The target is a PepSY domain-containing protein from Aeromonadales. Its binding site is a largely acidic face of β-strands, bordered by a loop that carries a tryptophan and a phenylalanine.

Target sequence: MKTKIILALTTVAFALTAHAAQDPVPEIIFVPDNAQVVEAENKWFGGFELEANISGSTLLDISEQAKAFYTDKGFELSQEQADDDDIELLFVKEQESVEVDIELEHNDIIEYSVDYETK

Starting nanobody (VHH): EVQLVESGGGVVQPGGSLRLSCAASGFPFGKFSMSWVRQAPGKGPEWVSSISRDGDSTMYADSVKGRFTISRDNSKNTLYLQMNSLRPEDTALYYCAKDSPSGRGFRRSSQGTLVTVSS

Structure prediction before any mutation:
């Protein structure tokens, strides 16, 4: 079993206080209905990044929703890696890329992140 | 899974130089813009610099402009930060991330490298 526990402990202190960096979320960013957004911001060179916490869903359900969402927008699923605690998806469309990371944490909380790049 | 491993930190005197490296794996490094972020003792994260996915565009925090240079080598999946004319206020834990203008939220994937500038 590979260790995936790099730095998870060092970032906990900032997650629940972060309402300062919440730009309006573009339509290209999939946000599941029950997501609590903790970070949402435009990136320097175009693109957007979002982080959210989700409860009451499963990794697989969120993954299938993301696949449906991005396929409907003309993206192709270029890469998928999955294990018991983690699903990583890469969607591509011409110069656009979307990486979705869905990670199960303790207490059935899922960390959901989207990293959108254009150009 | 995304993995980022920083190196090159150390102890230097004011006016000295260091070059940081960030080895990336688990994602298509060349499709994403990247950032350096630092966290000084007792302070929140501070964005330092960002670079576009092809390396053609860069941004710097005002506090480091003219002293620091961000670069990347997509053939080696590596991000760099050349730090010149170091000052005591540059003392911090430095880490890389996919581009994050706020400097928050994404340190989960890396442990950083410590830079201490002290006489």
């Amino acid at each position: 079993m590979k260790t995936k526990i790099i730095l998870a402990l060092t970032t906990v202190a900032f997650a629940l206080t972060a309402h300062a960096a919440q730009d309006p979320v573009p339509e290209i960013i999939f946000v599941p209905d029950n997501a609590q957004v903790v970070e949402a911001e435009n990136k320097w060179f175009g693109g957007f990044e979002l982080e959210a916490n989700i409860s009451g869903s499963t990794l697989l359900d969120i993954s299938e929703q993301a696949k449906a969402f991005y396929t409907d927008k003309g993206f192709e699923l270029s890469q998928e890696q999955a294990d018991d605690d983690d699903i990583e998806l890469l969607f591509v469309k011409e110069q656009e890329s979307v990486e979705v990371d869905i990670e199960l944490e303790h207490n059935d909380i899922i960390e959901y992140s989207v990293d959108y790049e254009t150009k | 899974e995304v993995q980022l491993v920083e190196s090159g930190g150390g102890v230097v005197q004011p006016g000295g130089s260091l070059r940081l490296s960030c080895a990336a794996s688990g994602f298509p490094f060349g499709k994403f813009s990247m950032s350096w972020v630092r966290q000084a003792p007792g302070k929140g994260p501070e964005w330092v610099s960002s670079i576009s996915r092809d390396g053609d565009s860069t941004m710097y925090a005002d506090s480091v402009k003219g002293r620091f240079t961000i670069s990347r080598d997509n053939s080696k999946n590596t991000l760099y930060l050349q730090m010149n004319s170091l000052r005591p206020e540059d003392t911090a834990l430095y880490y890389c991330a996919k581009d994050s203008p706020s400097g928050r939220g994404f340190r989960r994937s890396s442990q950083g490298t410590l830079v201490t500038v002290s006489s």

Numbering is sequential along each chain, not by an antibody scheme. All structures and outcomes here are computational predictions, not measurements.

At the start, binder W47, S50, M59 and P101 gather around the target's W44/F45 loop. Binder S33 hydrogen-bonds to target E117, and binder K98 forms a salt bridge with target E99.

For binding to the target, G26N/S100M is predicted to be very harmful. Binder G26 has no steady contact, whereas S100 hydrogen-bonds to target E41, a bond that methionine's side chain cannot make. That loss is a plausible cause, but the variant has no reliable pose to check it against.

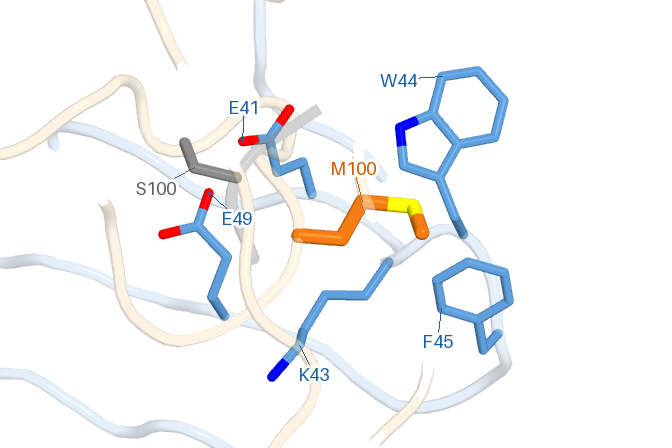
S100M laid onto the earlier pose, with the old side chain gray, the new one orange, and target E41, K43, W44, F45 and E49 blue. The close-ups each come from a single predicted structure, whose polar contacts are dashed; the discussion ignores those that don't recur across predictions.

Think of S50N/F106I as a large downgrade to predicted binding. Binder S50 sits against target W44 and F45, while binder F106 only grazes target E49 and E51. Asparagine may fit poorly beside the aromatic rings, though the new complex is too uncertain to tell.

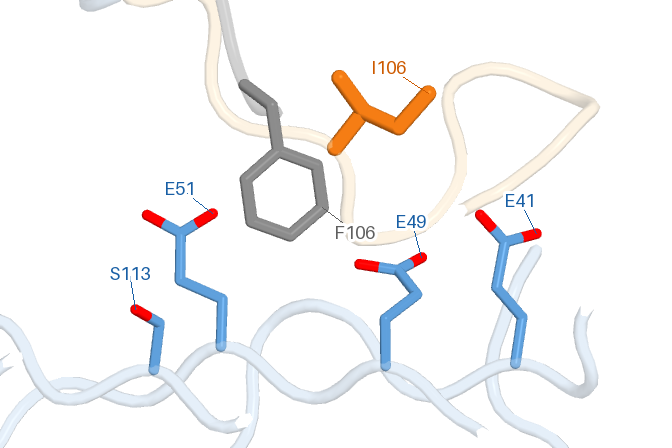
F106I laid onto the earlier pose, near target E41, E49, E51 and S113.

In the G26A/D99E variant, the modelled interaction is weakened. Binder D99 rests against target K43 and hydrogen-bonds to the backbone of target W44, and an extra methylene could misplace that bond. With no dependable pose, a cost from losing the flexible glycine is also possible.

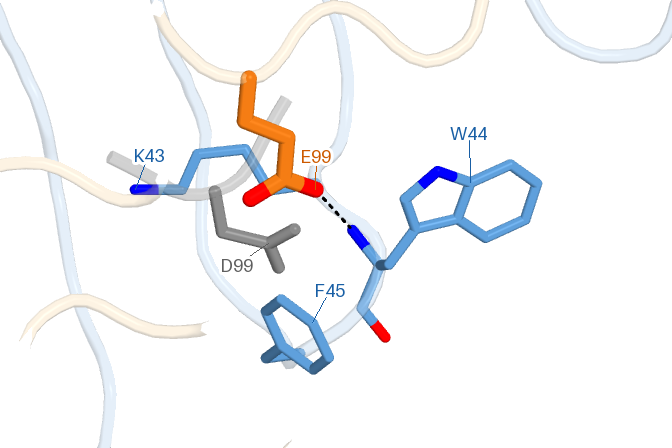
D99E with target K43, W44 and F45.

P28T/F32M is predicted to benefit binding. Binder T28 keeps proline's contact with target L90 and adds a hydrogen bond to target Q79. Binder M32 lies against target E99, D115 and E117, as phenylalanine does. The pose shifts, giving binder K98 a salt bridge to target D101 and costing binder E1 its backbone bond to target Q81. Both the new hydroxyl and the more flexible methionine may contribute. This variant becomes the running best.

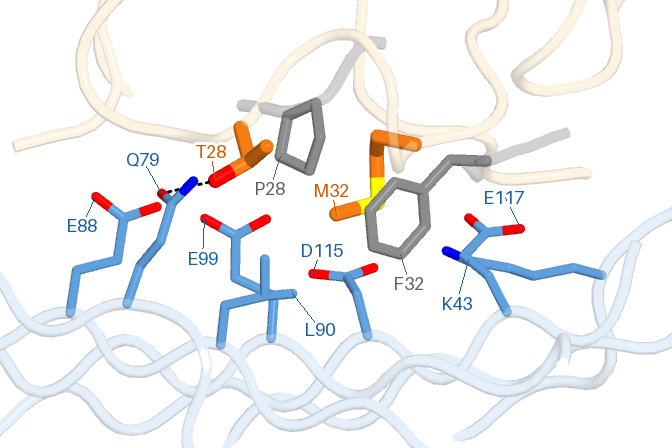
P28T/F32M with target Q79, L90, E99, D115 and E117.

K31Y/R53Q amounts to a large downgrade in expected binding. Binder K31 only brushes target S97 and E117, but binder R53 lies along target K119 and hydrogen-bonds to the backbones of target Q95 and K119. Shorter, neutral glutamine may not reach them, although no trustworthy pose confirms this.

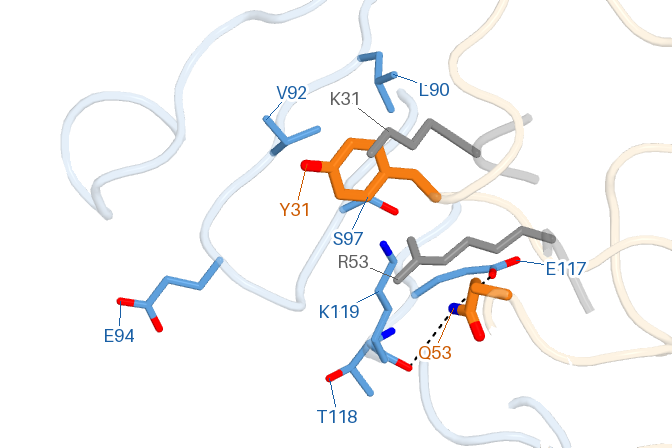
K31Y/R53Q with target L90, V92, S97, E117 and K119.

With T58L/G105H, the predicted interaction is weakened. Binder position 58 skims target F45 with either side chain. Binder H105 turns glycine's faint contacts into close ones with target E39, E49 and E51, hydrogen-bonding to E49 and E51. These gains do not explain the decline.

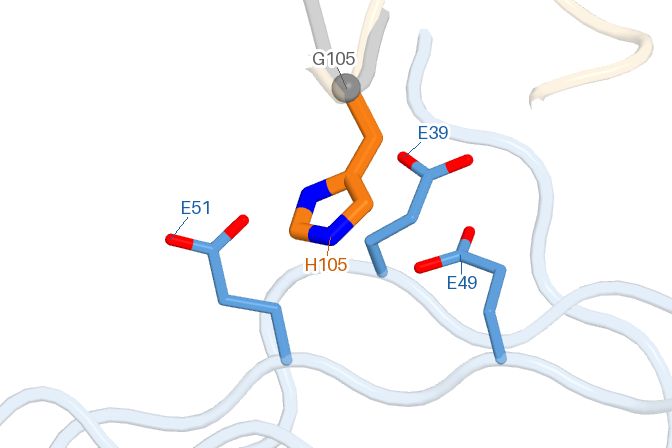
G105H with target E39, E49 and E51.

For modelled binding, R53Q/S57D is very harmful. It removes the arginine that holds the target backbone at Q95 and K119, and puts a charge where binder S57 meets target F45. The variant cannot be placed reliably, but the recurrence of R53Q makes it the suspect.

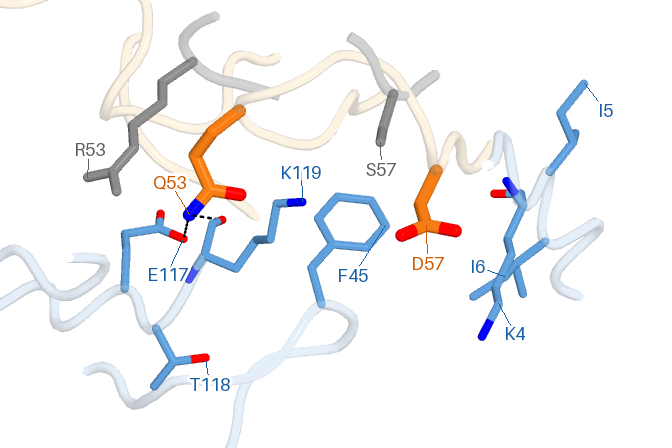
R53Q/S57D with target residues including F45, E117, T118 and K119.

Think of K31Y/F106G as an upgrade to predicted binding. Where lysine hardly reaches the target, binder Y31 lies across target L90, V92 and S97, a mostly nonpolar patch suited to a ring. Binder F106 has no steady contact by this stage, whereas G106 makes a backbone hydrogen bond to target E51. Binder R104 also gains a salt bridge to target E39. Neither replacement can be credited alone, and both enter the running best.

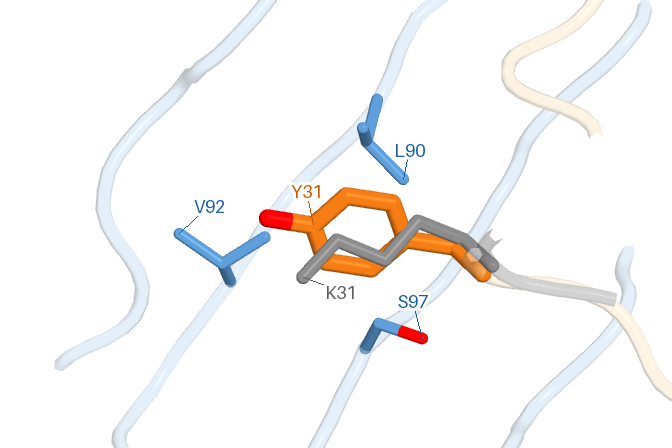
K31Y with target L90, V92 and S97.

When R53Q/S57D is repeated on this new background, the computed interaction is greatly weakened. Binder S57 still touches target F45 in the running best, and binder R53 now also hydrogen-bonds to target S97. Again no credible pose emerges, so the improved background does not rescue this pair.

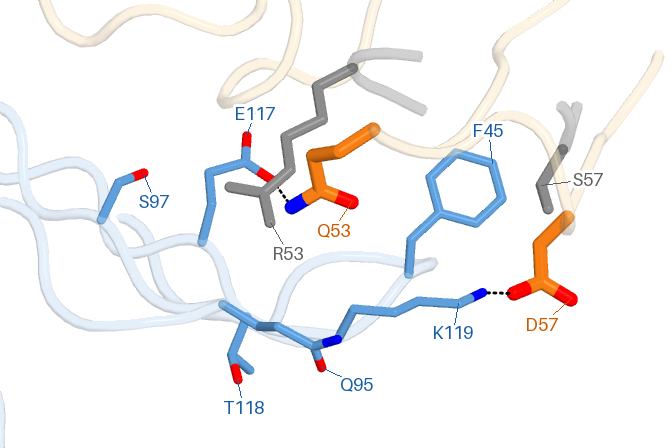
R53Q/S57D with target F45, Q95, S97 and K119.

For binding, Y31S/G106R is predicted to be about neutral. Binder S31 keeps target L90 but loses V92 and S97. Binder R106 retains the backbone bond to target E51, adds salt bridges to target E51 and E111, and hydrogen-bonds to target N53. The gains and losses may cancel, and the running best is unchanged.

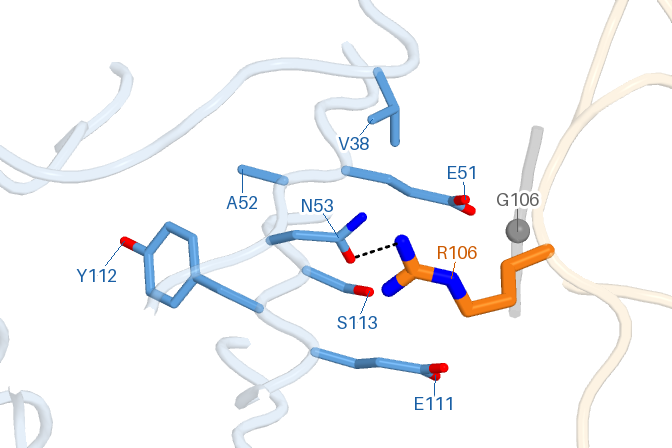
G106R with target E51, N53 and E111.

R104Y/R107D comes out as a large downgrade to modelled binding. Binder position 104 gives up its salt bridge with target E39 and meets target L16 and H19 instead. Binder position 107 loses its faint contact with target E51 and E111, and the bond from binder G106 to target E51 disappears. Removing positive charge and adding negative charge probably suits this acidic surface badly.

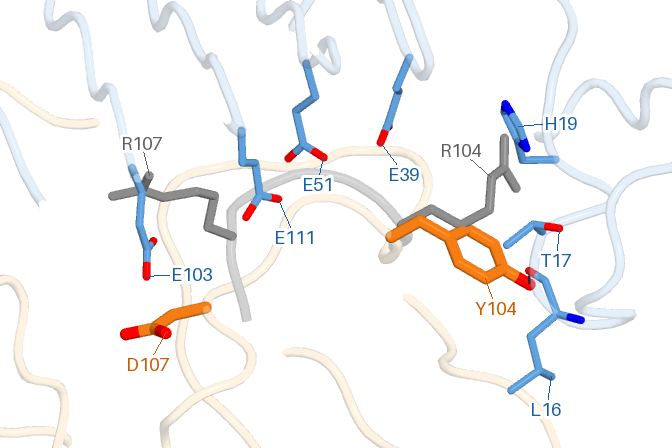
R104Y/R107D with target L16, H19, E39, E51 and E111.

In the S57D/G105L variant, the predicted interaction is strengthened. Binder D57 stays against target F45 and adds a salt bridge to target K119. Binder L105 makes no steady contact, where glycine grazes target E49 and E51. Elsewhere, binder M32, R53 and P101 gain contact with target D115, E117 and N42 respectively, while binder G106 loses its bond to target E51. The salt bridge is a likely contributor, though leucine could help by reshaping the loop. Both join the running best. Since D57 is accommodated here, R53Q looks the likelier cause of the R53Q/S57D losses.

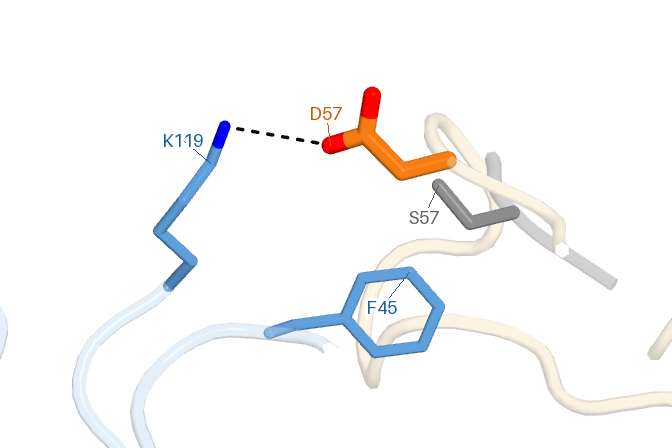
S57D with target F45 and K119.

F27R/S33D is expected to do great harm to binding. Binder S33 hydrogen-bonds to target E117 through side chain and backbone. Aspartate keeps the contact with target F45 but loses those bonds and sets a like charge beside E117, which probably repels it. Binder position 27 stays marginal, moving from target E88 and E99 toward Q79. As the pose shifts, binder T28 lets go of target Q79, and binder M32 leaves target E99 and D115.

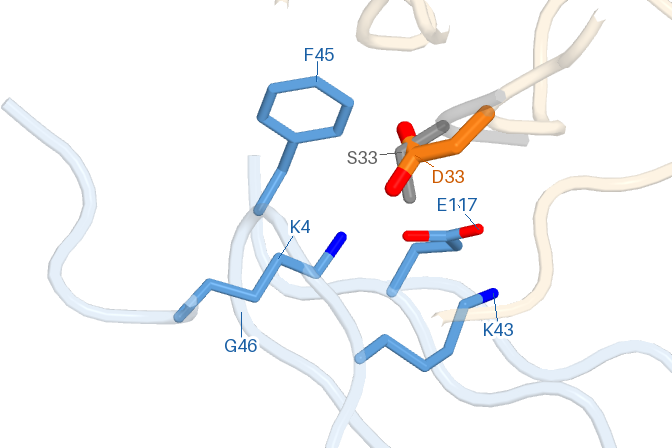
S33D with target K43, F45, G46 and E117.

Think of F27Y/S50M as a large downgrade to computed binding. Binder Y27 turns a marginal position into one touching target Q79, Q81 and L90, and binder M50 still meets target W44 and F45. Yet the pose moves, and despite new hydrogen bonds elsewhere, binder T28 again loses target Q79 and binder M32 loses target E99 and D115. Added bulk at either position may push the nanobody out of register.

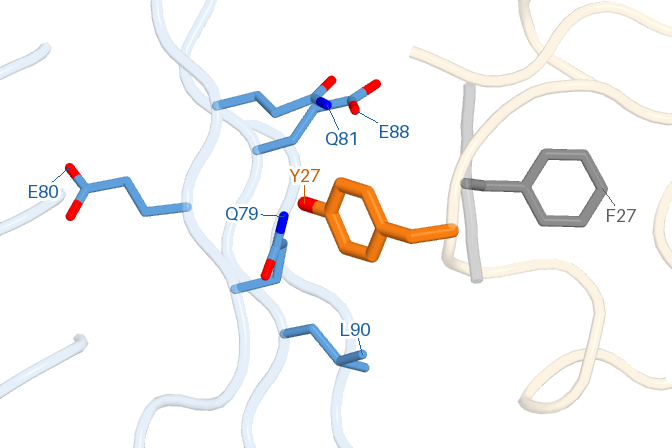
F27Y, with the old binder laid onto the new pose, near target Q79, Q81, E88 and L90.

In the T28P/M32F variant, which restores the starting residues at these positions, the modelled interaction is greatly weakened. Proline keeps target L90 but cannot hydrogen-bond to target Q79. Phenylalanine keeps target E99 and D115 and reaches L90 and E117 as well. Meanwhile, binder Y31 loses target L90, and binder R53 loses target S97 and E117. The ring may crowd its neighbours, although its effect is not separated from proline's.

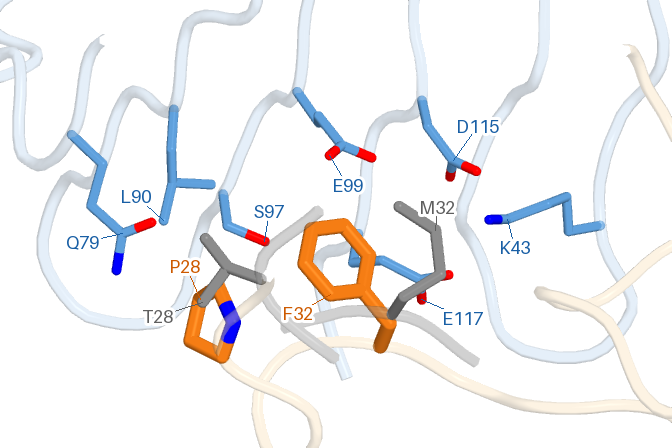
T28P/M32F with target Q79, L90, E99, D115 and E117.

For predicted binding, I51F/D57E is very harmful. Binder position 51 only skims target F45 before and after, and binder E57 preserves the contact with target F45 and the salt bridge to K119. However, the pose shifts, binder S50 parts from target W44, and binder K98 loses its salt bridges to target D101 and D115. Accommodating either larger side chain may disturb these other contacts.

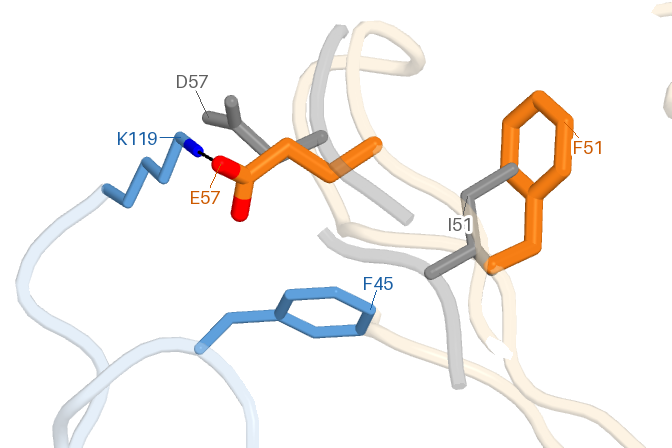
I51F/D57E with target F45 and K119.

The best design overall carries P28T/K31Y/F32M/S57D/G105L/F106G. It is predicted to bind far better than the start, with a confidently modelled interface.

Final sequence: EVQLVESGGGVVQPGGSLRLSCAASGFTFGYMSMSWVRQAPGKGPEWVSSISRDGDDTMYADSVKGRFTISRDNSKNTLYLQMNSLRPEDTALYYCAKDSPSGRLGRRSSQGTLVTVSS

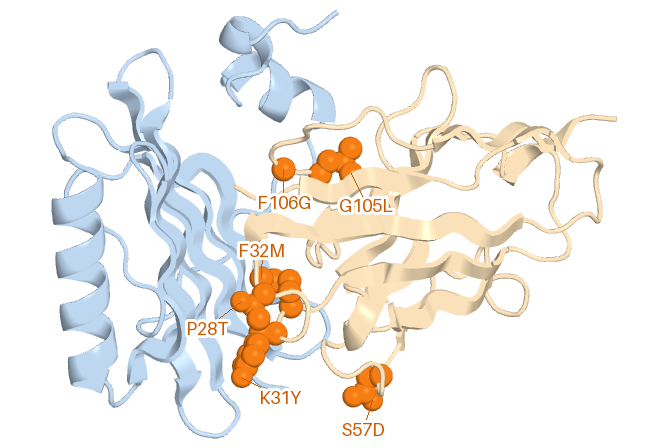
The whole final complex, with the target pale blue, the binder pale orange, and side chains that differ from the start as orange spheres.

Against this target, the predictions favor a binder that surrounds target W44 and F45 with W47, S50, M59, D99 and P101, and offers small hydrogen-bond donors to the nearby acids: binder S33 to target E117, and binder S100 and S102 to target E41. They favor complementary charges, with binder K98 facing target D101 and D115, binder R104 and R107 facing target E39 and E111, and a short acid at binder 57 facing target K119. They also favor a long arginine at binder 53 to reach the target backbone, threonine at binder 28 paired with flexible methionine at 32, and tyrosine at binder 31 over target L90 and V92, though serine there does about as well when accompanied by binder R106.

The predictions disfavor variants that shorten binder R53, put acids beside the target's glutamates, or enlarge the side chains at binder 50, 99 and 100 or the aspartate at 57. Because the replacements come in pairs, these preferences for single positions remain inferences. Extra local contacts are a poor guide to predicted binding, especially when established ones are lost elsewhere.